Engineer: The target is a YueI family protein from a Bacillota bacterium.

Target sequence: MGNTFKNKSELDKAIIAGAFGPPELKKDEKLRYLGFFRERVVQAITFDQLKTLPGKKAIEKALNDKKAFELAVRSECRSEAMPLISLANKKGVSFTVVNNPKFIGEVAIVVVAKEAVDVPKVMAEDE

Starting binder: SEEADRRFLAEIMEIYDKNDATLARMREQGVPEDDPIEADQEVNAEVRRRGKEFYERKARAAAAQ

Modelled complex:
Amino acid sequence: MGNTFKNKSELDKAIIAGAFGPPELKKDEKLRYLGFFRERVVQAITFDQLKTLPGKKAIEKALNDKKAFELAVRSECRSEAMPLISLANKKGVSFTVVNNPKFIGEVAIVVVAKEAVDVPKVMAEDE
Amino acid sequence: SEEADRRFLAEIMEIYDKNDATLARMREQGVPEDDPIEADQEVNAEVRRRGKEFYERKARAAAAQ
Repeated sequence: MGNTFKNKSELDKAIIAGAFGPPELKKDEKLRYLGFFRERVVQAITFDQLKTLPGKKAIEKALNDKKAFELAVRSECRSEAMPLISLANKKGVSFTVVNNPKFIGEVAIVVVAKEAVDVPKVMAEDE
Repeated sequence: SEEADRRFLAEIMEIYDKNDATLARMREQGVPEDDPIEADQEVNAEVRRRGKEFYERKARAAAAQ
């Protein structure tokens, strides 16, 4: 008897802790990742990382991932990102350029999967 | 082919150039924008549609070899 109700109470705690996430938190997540939920992101880089070889290589590696579905580029860096856009096109990975002044944070480019992949770290290594 | 890739990219970049010019004019004139998450939906839906057609055409051409 008691074990069954303990599991129900733990589910209630998970719901209260935001396991289903309120709409505002999900909206901020999409503003941070160029219109995508964080769970779909295979790899993201910042404007600063786009200027570096390790940042460029992180996106190139992500474009080789079998789950890569789309490359999204913030309009502010389209010109600098053209080699990566060209690479996506050659690989048959869809690409878009997003022009939204309400986006927040420093993410300039994401590679996303069609479905949730929940990779543990989406930002390029800077350690 | 490499030429087909270059032509496709040029067509898409022209679409984005025109869209950027339209958005810049609207923002300069103070035209209210809709939900910012959805602001690019129409242009990017068109770009995705064109991309799907282009990549499917390339795949059909490769299979006919």

Analyst: All structures and binding outcomes here are computed predictions, and none comes from an experiment.

Engineer: What do M26L and Y55H do to the starting binder?

Analyst: Predicted affinity increases, and this variant becomes the current lead. On the binder's second helix, His55 hydrogen-bonds to target Asn89 and rests against Asn89 and Gly92, just as tyrosine does. Position 26 has no lasting contact either way. Binder Asp5 gains a hydrogen bond to Asn89, which may help, but neither swap can be credited alone.

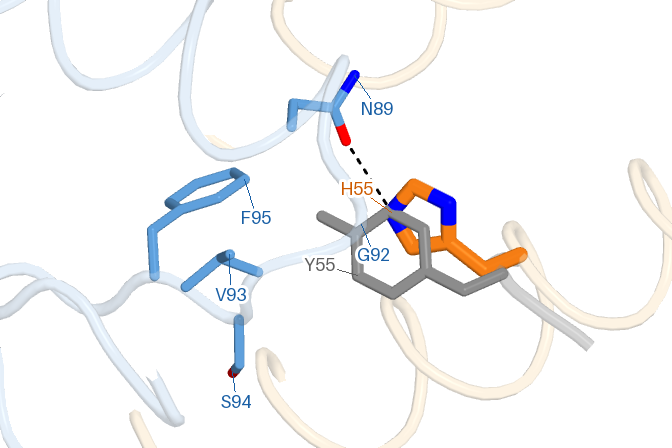
Y55H near target Asn89 and Gly92, with the old side chain gray, the new one orange and target residues blue. Here and below, any dashes link polar atoms that lie close in one sampled model; the description keeps to bonds found in a majority of the models.

Engineer: With both carried forward, what about F8Y, L9F and Y16R on the first helix?

Analyst: They bring a large predicted loss. Binder Phe9 reaches further than leucine, adding target Met82 and Ile85, while Tyr8 keeps target Phe95 but leaves Asn89. Arg16 retains the hydrogen bond to the target's Val97 backbone but loses tyrosine's packing on Thr96. A flexible, charged chain may be a poor substitute for a ring against that strand.

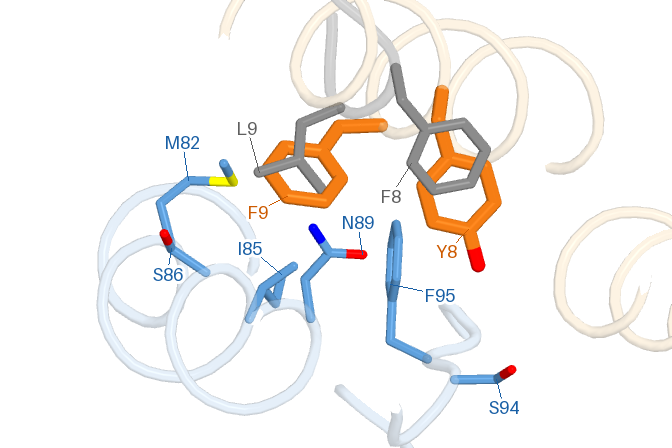
L9F and F8Y beside target Met82, Ile85, Asn89 and Phe95.

Engineer: How does E2Y fare with H55Y?

Analyst: The pair is computed to be strongly unfavorable. The complex has no reliable pose, so its contacts can't be interpreted. In the current lead, Glu2 only grazes target Lys90. Tyr55 is accommodated in the starting binder, which casts some suspicion on Tyr2, but the cause is uncertain.

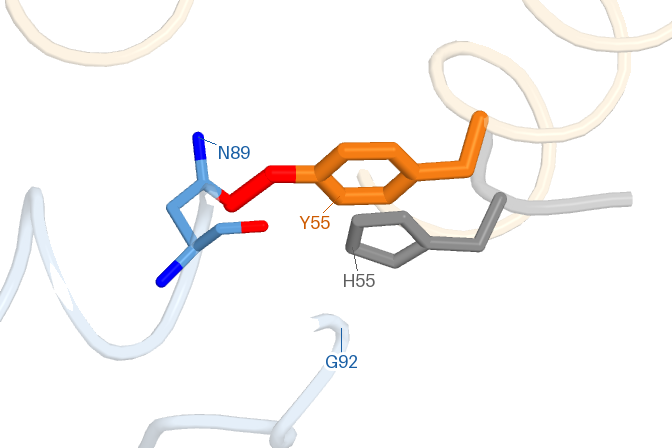
H55Y with target Asn89 and Gly92.

Engineer: And I12V, R27Q and R48K?

Analyst: Predicted affinity falls sharply. Binder Val12 still meets target Phe95, and Lys48 preserves arginine's salt bridge to Glu70 and its packing on Thr96. The clearest change is at binder position 27: the shorter glutamine loses arginine's hydrogen bonds to target Asn99 and its contact with Pro101. A weaker hold on that loop plausibly contributes.

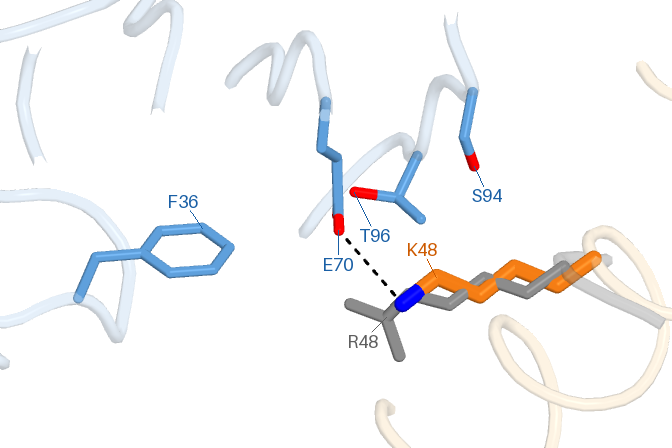
R48K beside target Glu70 and Thr96.

Engineer: What comes of E2D, P36V and F54H?

Analyst: There is a predicted gain, making this the current lead. Binder Val36 gives up proline's contacts with target Asn100 and Lys102, while binder Glu33 settles against Pro101 and Lys102, and Tyr16 adds target Arg78. Positions 2 and 54 stay at the fringe. Replacing a rigid proline may let the second helix reseat, though the swaps aren't separated.

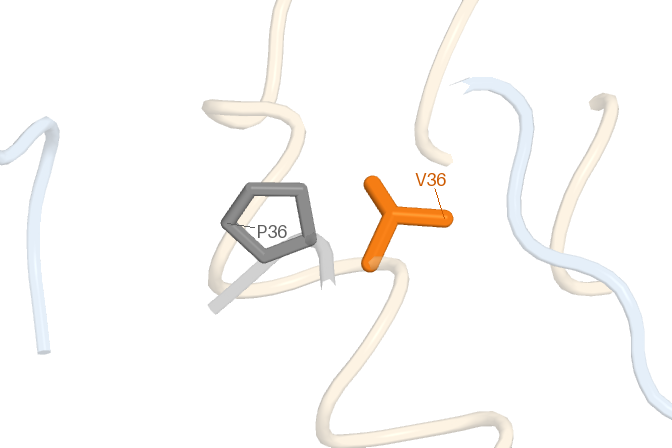
P36V with the old binder overlaid on the new pose, and no target residue near enough to draw.

Engineer: Building on those, what do I12V, D17Q and D35I give?

Analyst: Predicted affinity decreases. Neutral Gln17 loses the salt bridge that binder Asp17 makes with target Arg78, and binder Asp20 takes up that pairing, apparently without making good the loss. Val12 still touches target Phe95, though with less bulk to offer. Position 35 stays clear of the target.

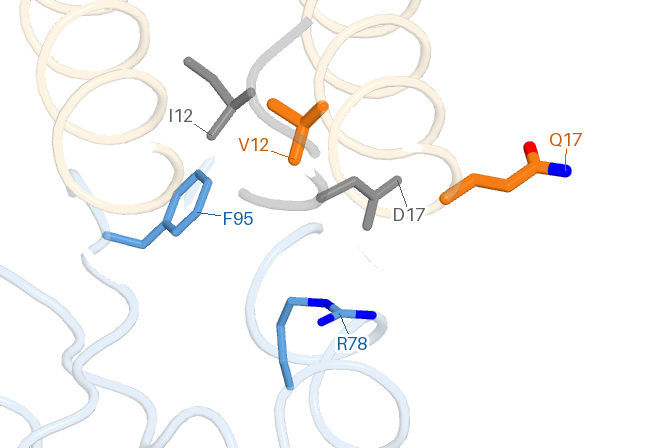
I12V and D17Q with target Phe95 and Arg78.

Engineer: What about D2E with E33V?

Analyst: Predicted affinity is essentially unchanged, so the current lead stays. Binder Val33 keeps target Pro101 but drops Lys102, and Glu2 loses a marginal contact with Lys90. The negative charge at position 33 seems dispensable.

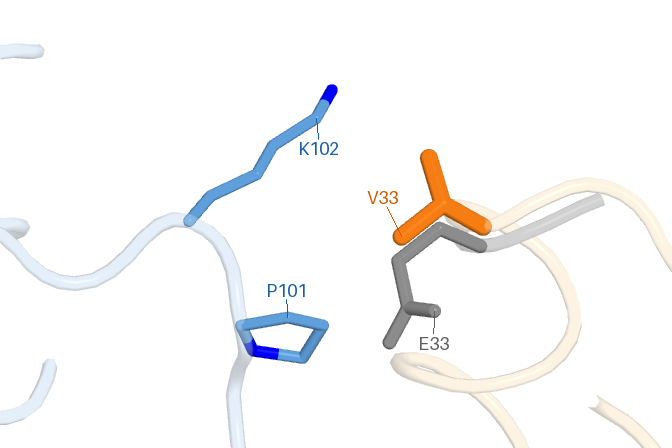
E33V beside target Pro101 and Lys102.

Engineer: How do M13Y and K58H turn out?

Analyst: The predicted loss is large. Binder Met13 lies against target Arg78 and Met82, whereas Tyr13 leaves Arg78 and hydrogen-bonds to Ser79. Binder Leu9 also comes away from target Asn89 and Phe95, suggesting that the new ring disturbs the first helix's fit. His58 loses only lysine's glancing contacts.

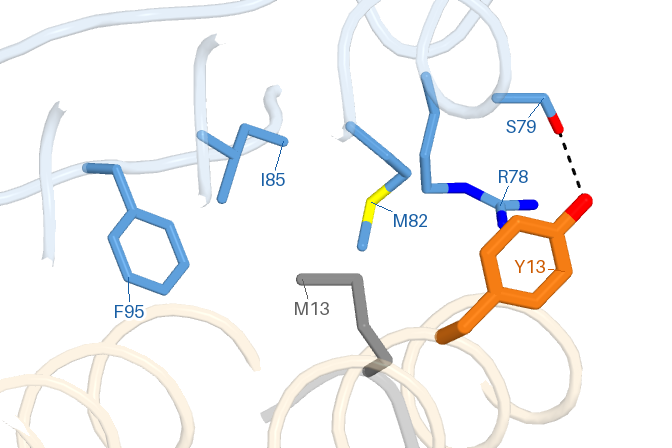
M13Y among target Arg78, Ser79 and Met82.

Engineer: Suppose F8Y is paired with L9Y?

Analyst: Predicted affinity holds level. Both tyrosines keep the earlier contacts, including target Asn89 and Phe95, and binder Tyr9 adds Met82 and Ile85. This patch evidently has room for rings, though the extra contact brings no net benefit. That makes Arg16 a likelier cause of the earlier loss involving F8Y.

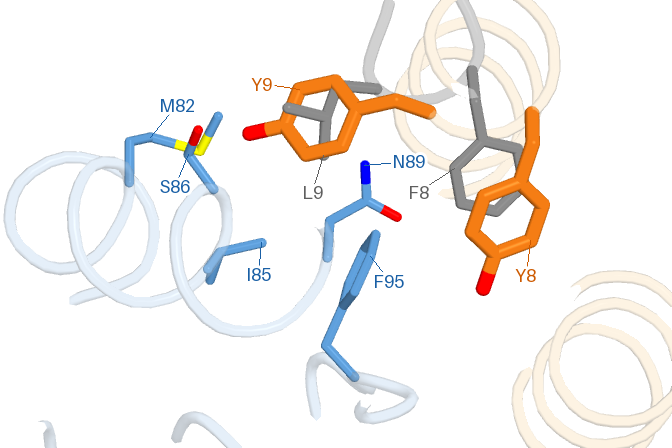
L9Y and F8Y with target Met82, Ile85, Asn89 and Phe95.

Engineer: What happens with I12S and Y16F?

Analyst: Predicted affinity falls steeply. Lacking the hydroxyl, binder Phe16 cannot hydrogen-bond to the target's Val97 backbone, and it also leaves Arg78. Binder Asn44 loses its own bond to Val97. Ser12 still touches target Phe95, but a small polar group covers an aromatic ring poorly. Either swap could be costly.

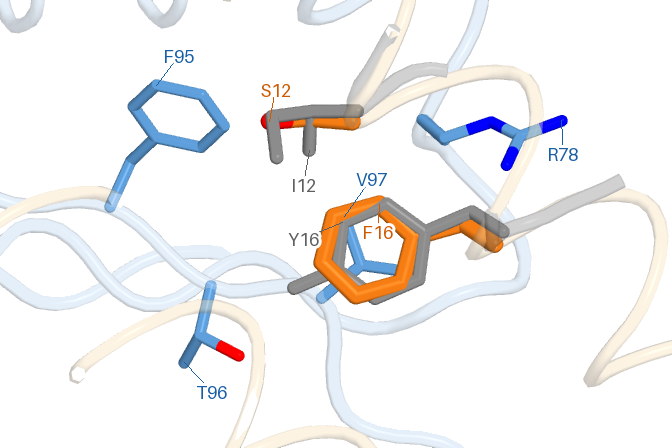
Y16F and I12S near target Arg78, Phe95, Thr96 and Val97.

Engineer: And M13W with E33F?

Analyst: They are computed to be about neutral. Binder Trp13 keeps target Arg78 and Met82, adds Ser79 and Ile85, and gains a hydrogen bond to Arg78 involving the backbone. Bulk alone therefore seems not to explain the Tyr13 result. Binder Phe33 rests on target Pro101 and Lys102 as glutamate does, while binder Arg27 loses its hold on that loop.

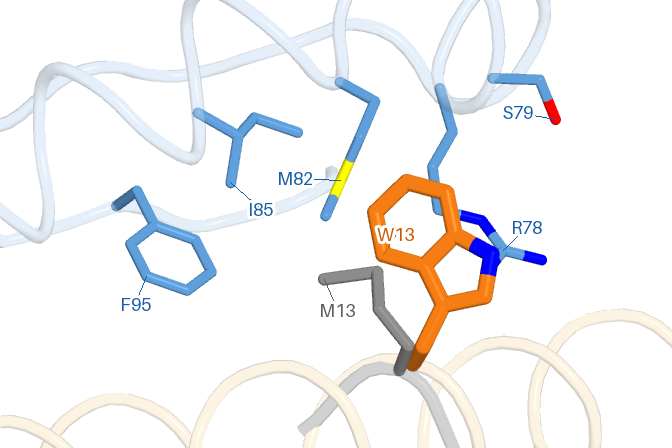
M13W among target Arg78, Ser79, Met82 and Ile85.

Engineer: What do D2E, I15L and H55N change?

Analyst: Predicted affinity hardly moves. In the current lead, His55 lies against target Asn89 and Gly92. Asn55 gives up Asn89 but hydrogen-bonds to the Gly92 backbone, seemingly an even trade. Binder Glu2 and Leu15 make no lasting contact.

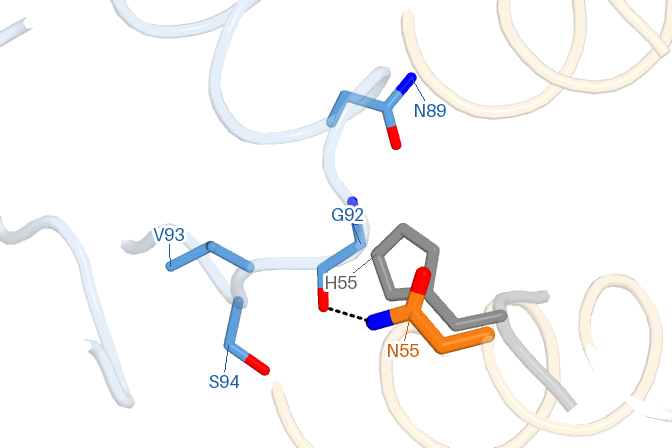
H55N beside target Asn89 and Gly92.

Engineer: How about I12V with D40L?

Analyst: That combination is computed to be very unfavorable. Binder Leu40 still touches target Asn99 but cannot make aspartate's hydrogen bond to its backbone, and binder Arg27 loses its bond to Asn99 too. Leaving a backbone group without its partner is a plausible cost. Val12 keeps target Phe95, yet every variant carrying it shows a predicted loss, so it may share the blame.

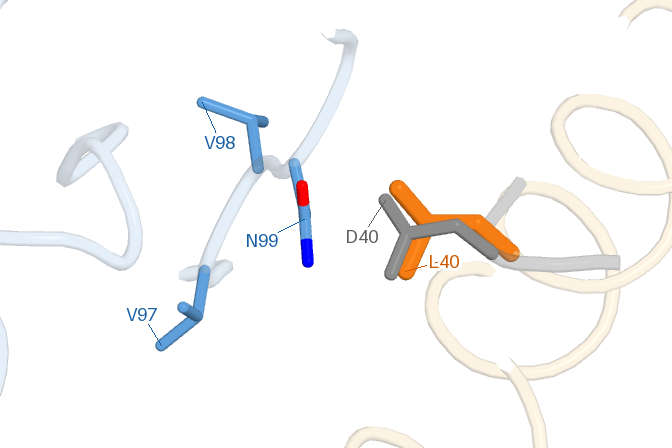
D40L near target Val97, Val98 and Asn99.

Engineer: What is the effect of D34N and E38D?

Analyst: There is no appreciable predicted change. Binder Asp34's salt bridge with target Lys102 becomes a hydrogen bond from Asn34, so a neutral polar partner appears sufficient. Position 38 has no persistent contact with either side chain.

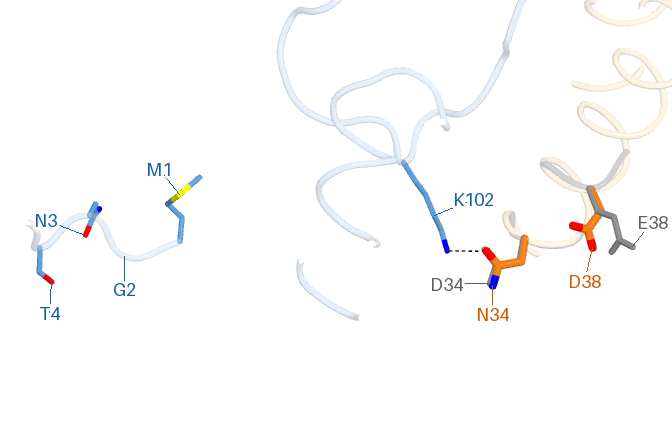
D34N and E38D with target Lys102 and the target's first residues, Met1 to Thr4.

Engineer: And when L9Y comes with D5E?

Analyst: Predicted affinity decreases greatly. Binder Glu5 loses aspartate's hydrogen bond to target Asn89. Tyr9 bonds to Asn89 instead but leaves Phe95, as does binder Ile12. The variant pairing Tyr9 with Tyr8 also lacks the Asp5 bond yet holds level, so the uncovering of Phe95 is the more persuasive explanation.

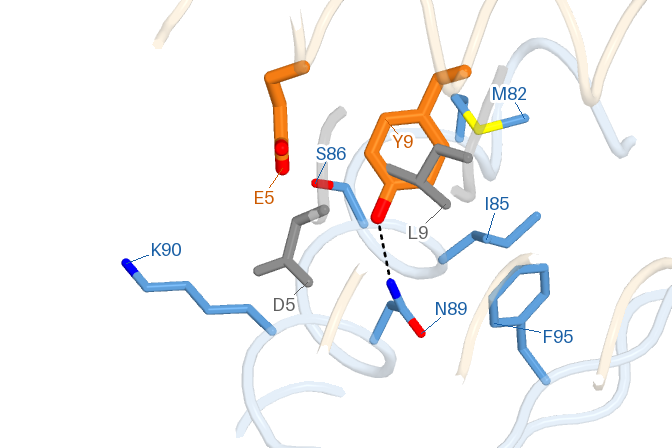
L9Y and D5E near target Met82, Ser86, Asn89 and Phe95.

Engineer: What about E11T, E14R and E28R?

Analyst: Predicted affinity stays about the same. None of these first-helix positions engages the target before or after, which probably explains why even charge reversals are tolerated.

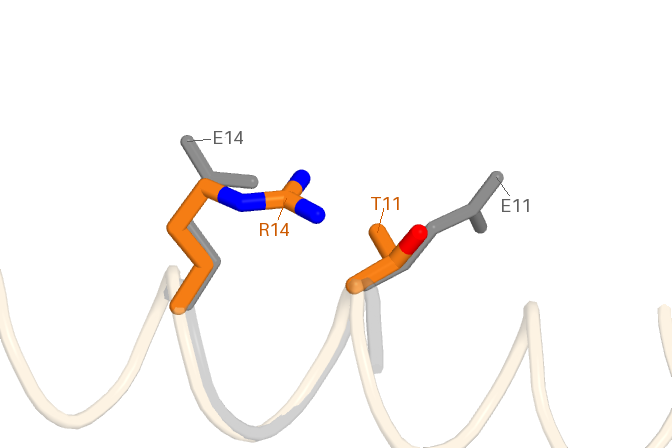
E11T and E14R, with no target residue close enough to show.

Engineer: How do M13I and L23S fare?

Analyst: The result is a predicted loss. Binder Ile13, shorter and branched, keeps target Met82 but no longer reaches Arg78. Ser23 loses leucine's contact with target Asn99, and binder Arg27's bond to Asn99 goes too. Reduced packing at either site could account for it.

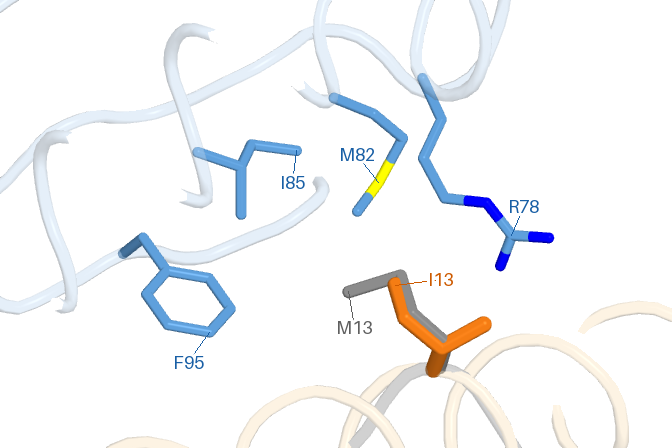
M13I near target Arg78 and Met82.

Engineer: Which design comes out best overall?

Analyst: The one carrying E2D, M26L, P36V, F54H and Y55H. It shows a large predicted gain over the start, with a confidently modelled interface.

Final binder: SDEADRRFLAEIMEIYDKNDATLARLREQGVPEDDVIEADQEVNAEVRRRGKEHHERKARAAAAQ

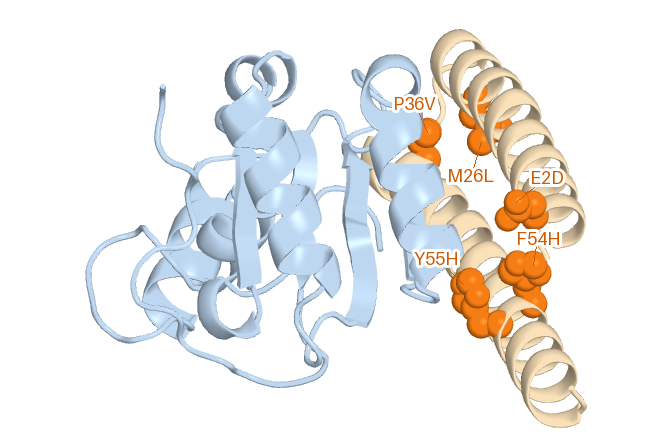
The final complex, with the target pale blue, the binder pale orange and the changed side chains as orange spheres.

Engineer: So what does this target want from a binder?

Analyst: The predictions favor hydrophobic cover over target Phe95, from binder Phe8, Leu9 and Ile12, with tyrosines tolerated together at 8 and 9. They favor methionine or tryptophan at 13, spanning target Arg78 and Met82, with acidic Asp17 pairing with Arg78.

Along the target's strand and following loop, they favor polar partners for the backbone: binder Tyr16 and Asn44 for Val97, and Asp40 for Asn99. Binder Leu23 and Arg27 also meet Asn99, and positively charged Arg48 pairs with target Glu70. Histidine or asparagine suits binder position 55, and positions 33 and 34 allow some variety.

The predictions argue against shrinking Ile12 or Leu23, replacing Tyr16, putting tyrosine or isoleucine at 13, or making position 40 hydrophobic. Since swaps always come in groups, each of these preferences is an inference.